# Side-chain changes in a minibinder against a Paenibacillus dehydratase

The starting design is a 74-residue minibinder built from strands, loops and a helix. It has no reliably predicted position on its target, 4a-hydroxytetrahydrobiopterin dehydratase from Paenibacillus. All structures and binding outcomes here are computed, and none comes from an experiment.

Target sequence: MNKLSEEAVTERLEKAEGWSREDGKWISKKYRFSRFLDGVAFVQEVANMAEKELNHHPMIAIDYKLVTLRLTSWNAGGLTELDFTAAARFDAAFEMGTTAQAT

Starting design: SRARVRITVTATLEETRDGNRIELTIRFPRRRAGRPDGDNDMVITIRGRNDDEAALRREARAAERQIAGVLRRL

A model of the two together, with the target as the first chain:
Amino acid sequence: MNKLSEEAVTERLEKAEGWSREDGKWISKKYRFSRFLDGVAFVQEVANMAEKELNHHPMIAIDYKLVTLRLTSWNAGGLTELDFTAAARFDAAFEMGTTAQAT
Amino acid sequence: SRARVRITVTATLEETRDGNRIELTIRFPRRRAGRPDGDNDMVITIRGRNDDEAALRREARAAERQIAGVLRRL
């Protein structure tokens, strides 16, 4: 997986709503939930997807009702296309959780 | 219940100016892949805030149970 140029990163970030550059090598997004355990359920989905489907894992932080996902590609020394693919997948998981909640 | 993958859970309680804070770290190492670096580890940090320590510990336990159930099946 090849490290993206600065121009390519900028272009992809324009289409990745809520994701922003951090520390030069990372992108991050904060997801806010009305209930703590809804954030935990989201993380459960992200973890499963990262392990079973993407084979690419974010750093995950749950600060009460705020979930932060951070992505980089260690092997490439920066951001790759896979980071943005993962970002889109995690956004989709969030959208599904907020519109089609199970009880 | 326990799969072939080890899950390590650590919890620390810290008193701060904004109330009590608990940090729960769940490490899910990828032994199946045989990868040598930490890129293959999944680390989930859960930080809660509440003046009520018992309530905070209950929330941390609930989060651990919810997440660990999925991770133990991987």

Each round changes the reference, meaning the best binder so far, which at first is the starting design.

## Round 1

Q: Is the variant with M42N and L74Y predicted to bind worse than the reference?

A: Yes, worse. The binder's third strand trades hydrophobic Met42 for a polar amide, and its last residue, Leu74, becomes aromatic. Neither design has a dependable placement, and the two effects cannot be separated.

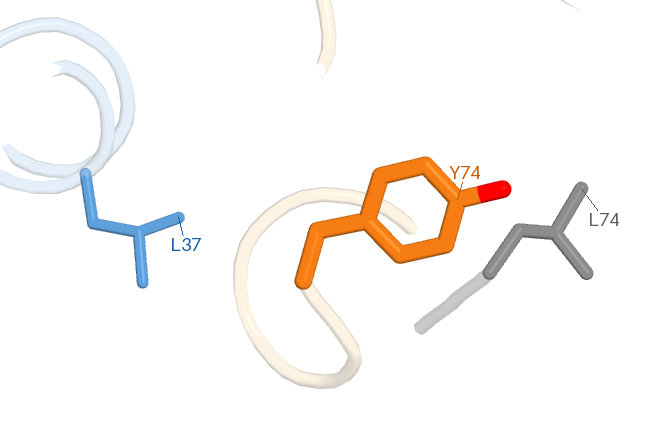
L74Y near target Leu37, with the old binder laid onto the new pose; the old side chain is gray, the new one orange and target residues blue. Throughout, dashed lines are the polar contacts of just the one model drawn; some don't hold up in repeat predictions, and the text doesn't count them.

## Round 2

Q: Good or bad for predicted binding: I44E?

A: Bad. A carboxylate replaces hydrophobic Ile44 on the binder's third strand. Glutamate is costly to bury and less suited to strands, which may matter, though there are no trustworthy contacts to confirm it.

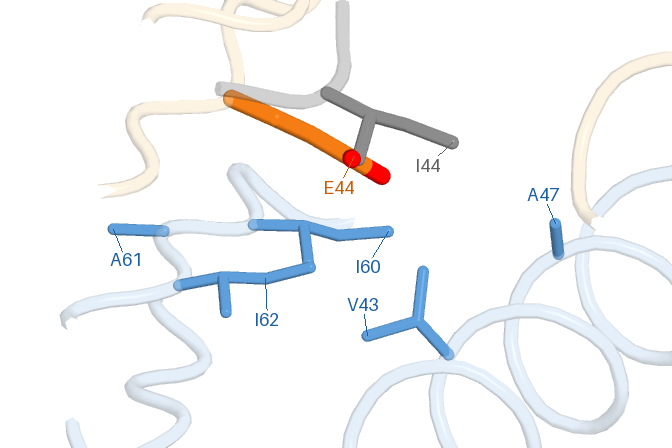
I44E with target Val43, Ala47, Ile60 and Ile62.

## Round 3

Q: Would R21Y be expected to mature affinity?

A: No, it erodes predicted affinity. The binder's second strand gives up a positive charge for an aromatic ring. With both placements uncertain, the cause stays open.

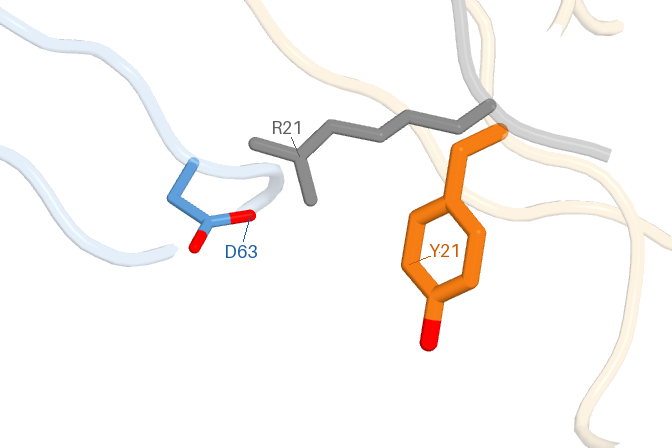
R21Y with target Asp63.

## Round 4

Q: Should G48Y be considered a predicted gain-of-binding variant?

A: No, it loses modelled binding. Binder Gly48, on the third strand, acquires a large, rigid ring. That shape may be hard to accommodate, but neither complex is defined well enough to tell.

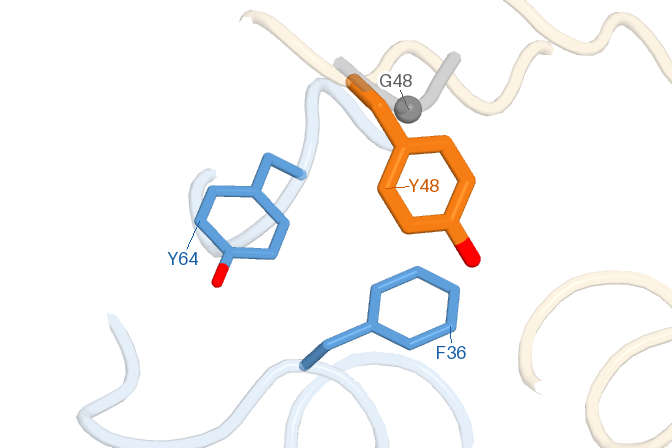
G48Y with target Phe36 and Tyr64.

## Round 5

Q: Does M42V improve computed binding to the target?

A: No, it makes it worse. Valine keeps binder position 42 hydrophobic but shortens it. Methionine's reach or flexibility may therefore count, an inference from chemistry alone.

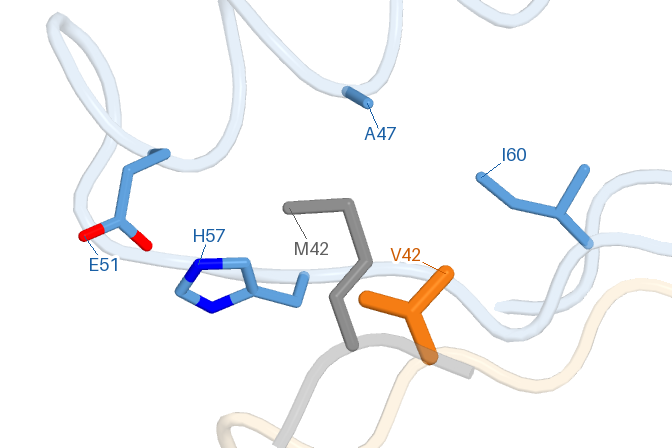
M42V with target Ala47, Glu51, His57 and Ile60.

## Round 6

Q: Is the R21H variant expected to bind worse than the reference?

A: Yes, worse. Histidine, like tyrosine, replaces binder Arg21 with a mostly neutral ring. Lost length or charge would fit both results, but no reliable target partner emerges.

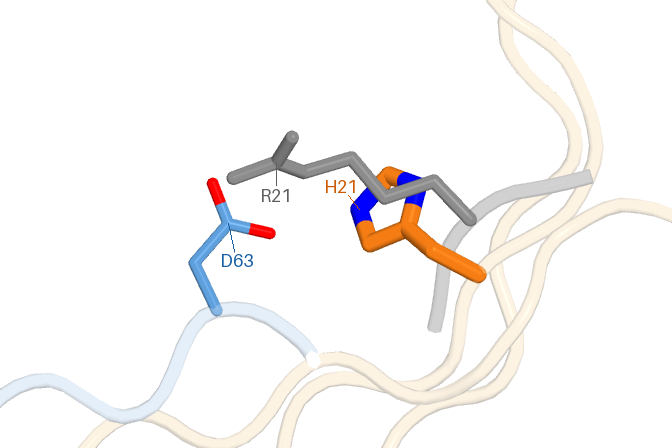
R21H with target Asp63.

## Round 7

Q: Good or bad for modelled binding: T45L?

A: Bad. Binder Thr45 branches at its beta carbon, a shape that suits the third strand, whereas leucine branches farther out. The strand may suffer, although both placements are too uncertain to say.

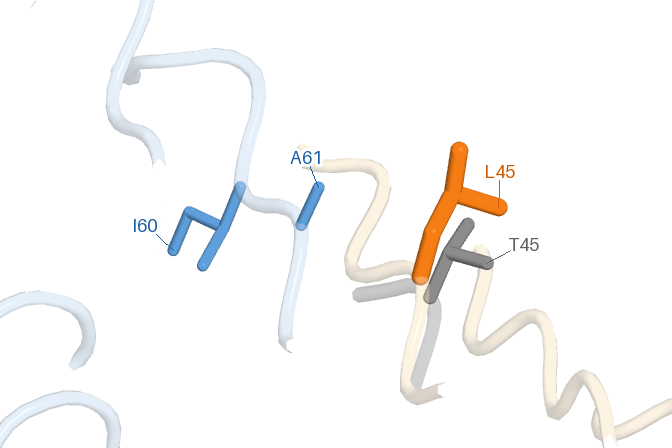
T45L with target Ile60 and Ala61.

## Round 8

Q: Would V70L count as affinity-maturing in the prediction?

A: No, computed affinity erodes. Val70 on the binder's helix grows by a carbon and stays nonpolar. The extra bulk does not settle the binder, and contacts offer no explanation.

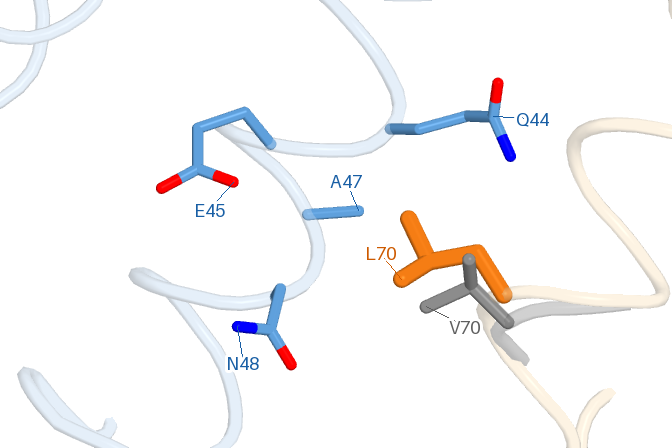
V70L with target Gln44, Glu45, Ala47 and Asn48.

## Round 9

Q: Should E59S be expected to gain binding?

A: No, predicted binding is neutral. The binder's helix exchanges acidic Glu59 for a small polar residue, and placement remains unresolved. A tie is not carried forward, so the starting design is still the reference.

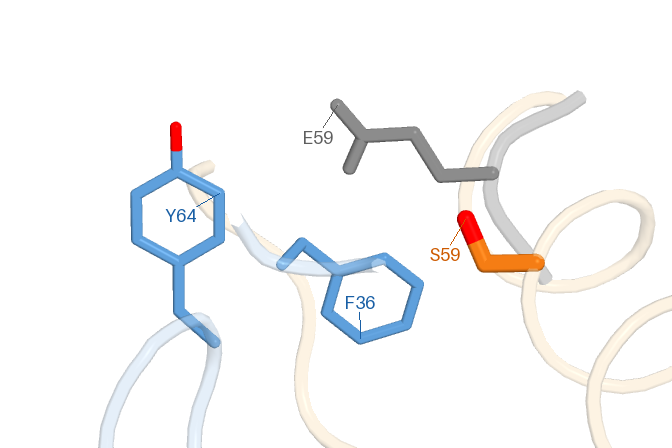
E59S with target Phe36 and Tyr64.

## Round 10

Q: Does M42R improve predicted binding?

A: No, it worsens it. Arginine keeps a long side chain at binder position 42 but adds charge. Alongside asparagine and valine, this suggests a need for both length and hydrophobicity, still without dependable contacts.

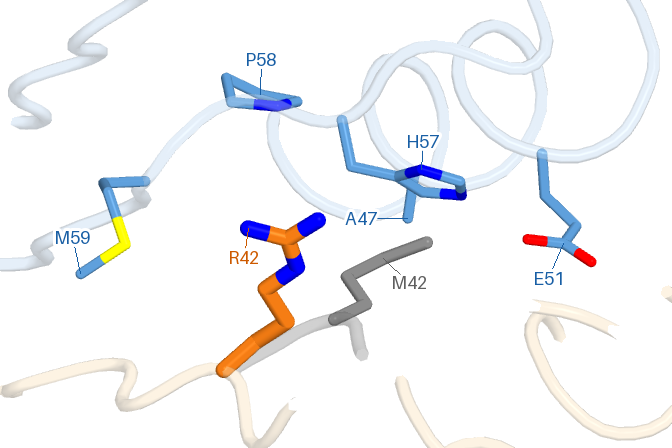
M42R with target Ala47, Glu51, His57 and Met59.

## Round 11

Q: Is the variant with R30Y, I46M and L71R computed to bind worse than the reference?

A: Yes, worse. The binder gains a ring in a loop, loses beta branching on its third strand and takes a charge into its helix. Any of these could be responsible, and the unsettled complex singles out none.

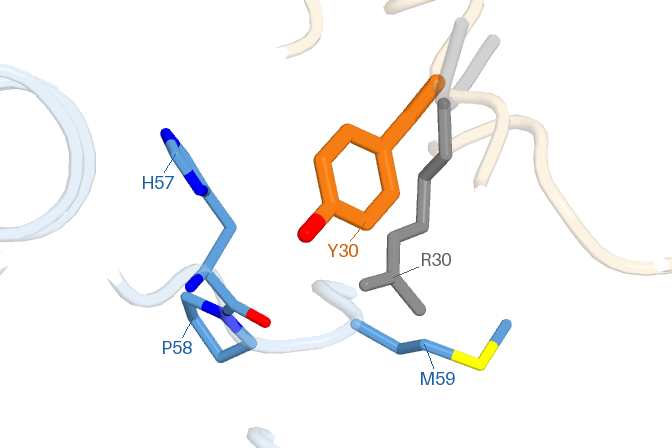
R30Y with target His57, Pro58 and Met59, the old binder laid onto the new pose.

## Round 12

Q: Good or bad for computed binding: R49H?

A: Neither good nor bad. Arg49 on the binder's third strand becomes shorter and mostly neutral. Its charge seems to matter little while the binder lacks a defined position, and the reference stands.

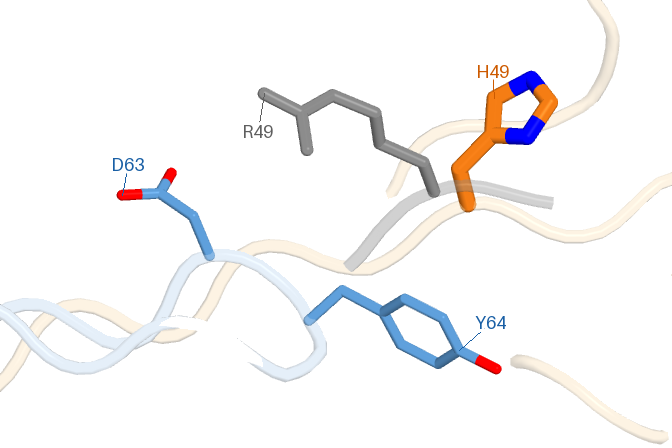
R49H with target Asp63 and Tyr64.

## Round 13

Q: Would A62L be predicted to mature affinity?

A: No, modelled affinity stays flat. Leucine offers more hydrophobic surface than Ala62 on the binder's helix, but it makes no consistent contact with the target, which may be why it adds nothing. The change is not kept.

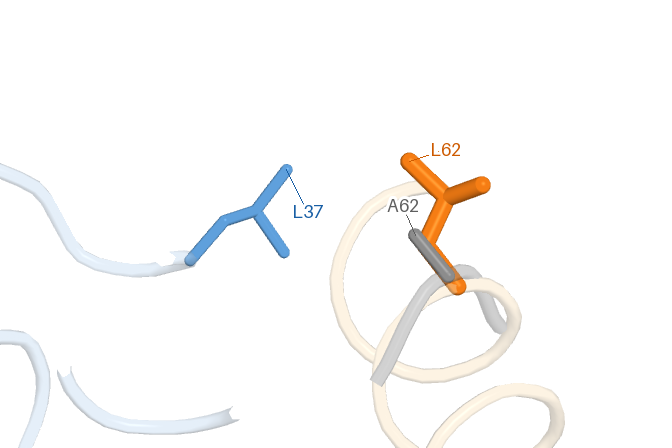
A62L with target Leu37.

## Round 14

Q: Should I46S with I67L be considered a predicted gain of binding?

A: No, a predicted loss. Serine strips hydrophobic bulk from the binder's third strand, while leucine reshapes a side chain on its helix. Neither change is tested alone, and no firm contacts distinguish them.

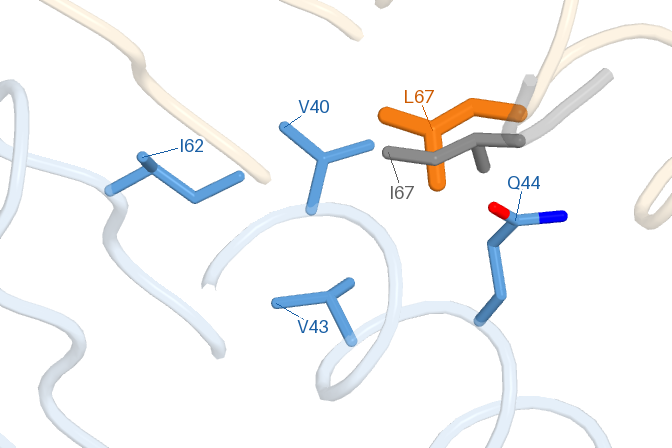
I67L with target Val40, Val43, Gln44 and Ile62.

## Round 15

Q: Do R30S, I44W and E59L together improve modelled binding?

A: No, they make it worse. The binder loses charges from a loop and the helix, and gains a bulky indole on its third strand. Crowding at position 44 is conceivable but unproven, since placement is again uncertain. The starting design remains the reference.

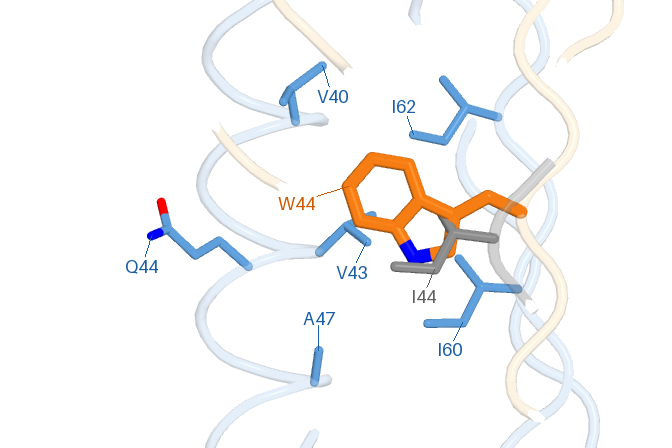
I44W with target Val40, Val43, Ile60 and Ile62.

## Round 16

Q: Is the T45V variant predicted to bind worse than the reference?

A: No, it is better, and it becomes the reference. With Thr45 the binder has no settled position. With Val45 it does, and the backbone of that residue hydrogen-bonds to the backbones of target Ile60 and Ile62, pairing the binder's third strand with a target strand.

These bonds belong to the main chain, so the side chain probably helps indirectly. Valine keeps threonine's beta branch but replaces its hydroxyl with a methyl group. Leucine, nonpolar without that branch, fares worse in round 7, which suggests that this position benefits from strand-favoring shape and nonpolar character together.

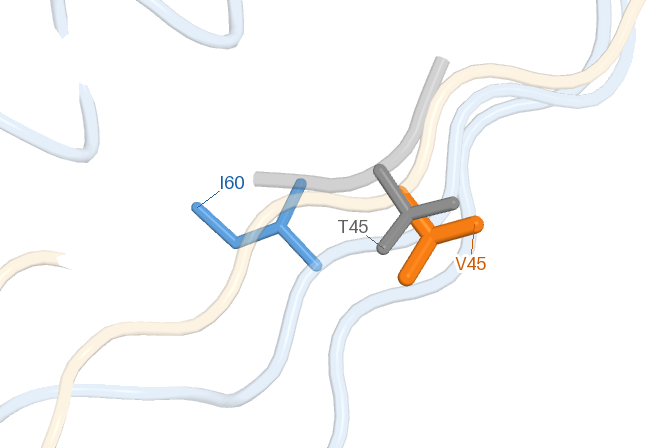
T45V with target Ile60.

## Round 17

Q: Good or bad for predicted binding: V70H?

A: Good, and the change joins T45V in the reference. On the binder's helix, Val70 rests against target Gln44. His70 keeps that packing and adds hydrogen bonds to the backbone of Gln44 and to target Asn48. Elsewhere, binder Leu74 comes to lie against target Ala47, while binder Arg47 loses its backbone bond with target Tyr64 and binder Ile67 leaves target Val43.

This patch of the target helix presents polar amides. A ring that can both pack and hydrogen-bond plausibly suits it better than valine, or the leucine of round 8, whose side chains can only pack.

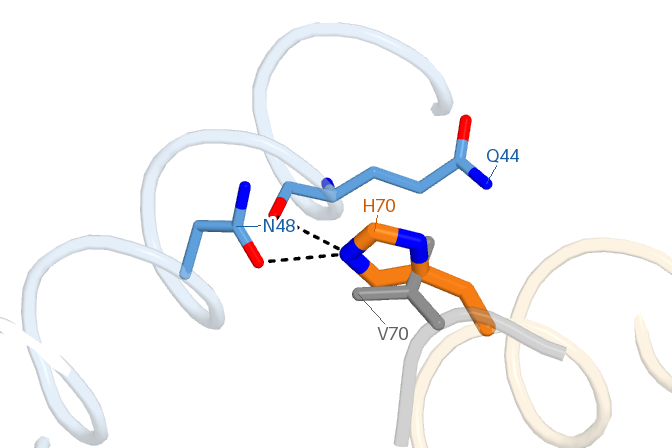
V70H with target Gln44 and Asn48.

## Round 18

Q: Would N40R with G48L be expected to mature affinity?

A: Yes, predicted affinity rises by a large margin, and both changes enter the reference. Binder Gly48 has no lasting contact with the target, whereas Leu48 nestles against the aromatic target residues Phe36 and Tyr64. Nearby, binder Ile46 also meets Phe36, and binder Arg47 recovers its backbone bond with Tyr64.

In the binder's loop, Asn40 hydrogen-bonds to the backbones of target His57, Thr72 and Trp74, while Arg40 instead lies against Trp74. Other loop contacts disappear: binder Arg31 with target Trp74, binder Gly38 with target Asn75, and binder Asp39 with target His56.

Covering aromatic surface and extending the strand pairing may outweigh those losses, but the gain cannot be assigned to either change alone. Tyrosine at position 48 fares worse in round 4, so leucine's shape may fit better, although that comparison starts from a different reference.

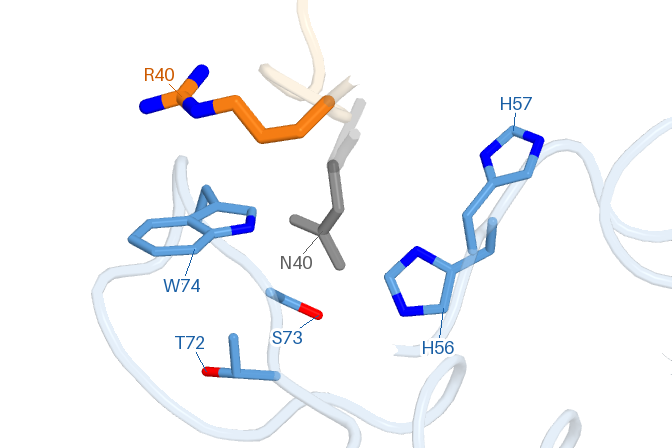
N40R with target His56, His57, Thr72 and Trp74.

## Round 19

Q: Should the variant with R2P, R30S and Q66R be considered a predicted gain of binding?

A: Yes, it gains modelled binding, and all three changes are kept. On the binder's helix, Gln66 touches target Val40 and hydrogen-bonds to target Gln44. Arg66 gives up that bond but lies across both Leu37 and Val40 of the target, plausibly using its long hydrocarbon stem.

In the binder's loop, Arg30 only grazes target Asn55 and His57, and Ser30 just brushes His57. Around it, binder Phe28 now meets His57, binder Arg32 meets Asn55, and binder Gly38 regains its backbone hydrogen bond to target Asn75. The smaller serine may make room for these neighbors. Binder position 2 has no persistent target contact as either arginine or proline. No change is isolated here, and R30S also belongs to the losing combination of round 15.

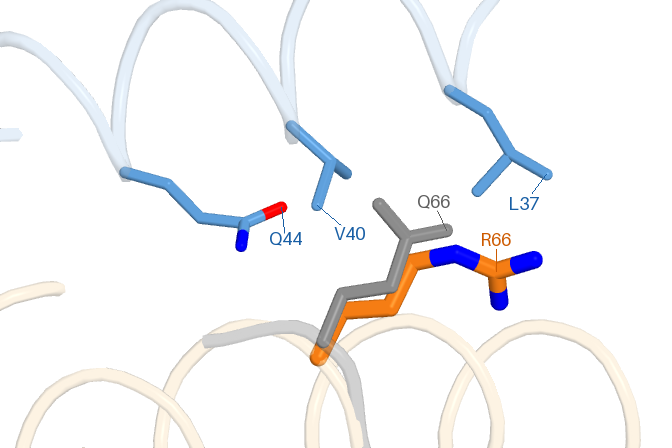
Q66R with target Leu37, Val40 and Gln44.

## The resulting design

The best design is that of round 19, carrying R2P, R30S, N40R, T45V, G48L, Q66R and V70H. It is predicted to bind far better than the start, with a confidently modelled interface.

Final sequence: SPARVRITVTATLEETRDGNRIELTIRFPSRRAGRPDGDRDMVIVIRLRNDDEAALRREARAAERRIAGHLRRL

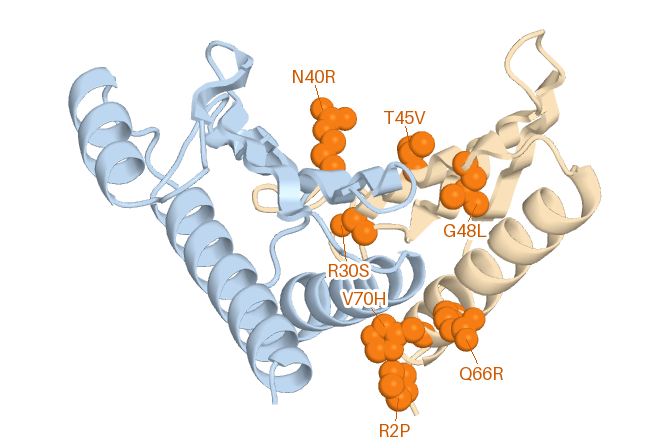
The whole final complex, with the target pale blue, the binder pale orange and side chains that differ from the start as orange spheres.

## What this target wants from a binder

The predictions favor a binder strand that pairs with the target's backbone. Binder Val43, Val45 and Arg47 supply that pairing along target Ile60, Ile62 and Tyr64, and Arg47 adds a salt bridge to target Asp63. At position 45, a nonpolar, beta-branched side chain does best among those tried.

They also favor hydrophobic residues at the alternating strand positions. Binder Met42 reaches target Ala47, His57 and Ile60; binder Ile44 covers target Val43 and Ile60; binder Ile46 meets target Ile62; and binder Leu48 sits against target Phe36 and Tyr64.

On the binder's helix, small Ala63, long Arg66 and hydrophobic Ile67 cover the target's Phe36, Leu37 and Val40, while position 70 favors a polar ring that packs and hydrogen-bonds at target Gln44. The bond from His70 to target Asn48 is absent from the final model, where binder Leu74 lies against target Asn48, Glu51 and Lys52. The binder's long loop supplies mostly polar contacts: Arg31 forms a salt bridge with target Glu51, Arg32 bonds to target Asn55, Asp39 to target His57, and the backbones of Pro36 and Gly38 to target Asn75, while Arg40 rests on target Trp74.

The predictions disfavor shortening or charging binder Met42, glutamate at 44, leucine at 45 or 70, tyrosine at 48, and tyrosine or histidine in place of Arg21. These warnings all come from the poorly placed starting design, so they are less certain for a binder whose strand is already paired with the target.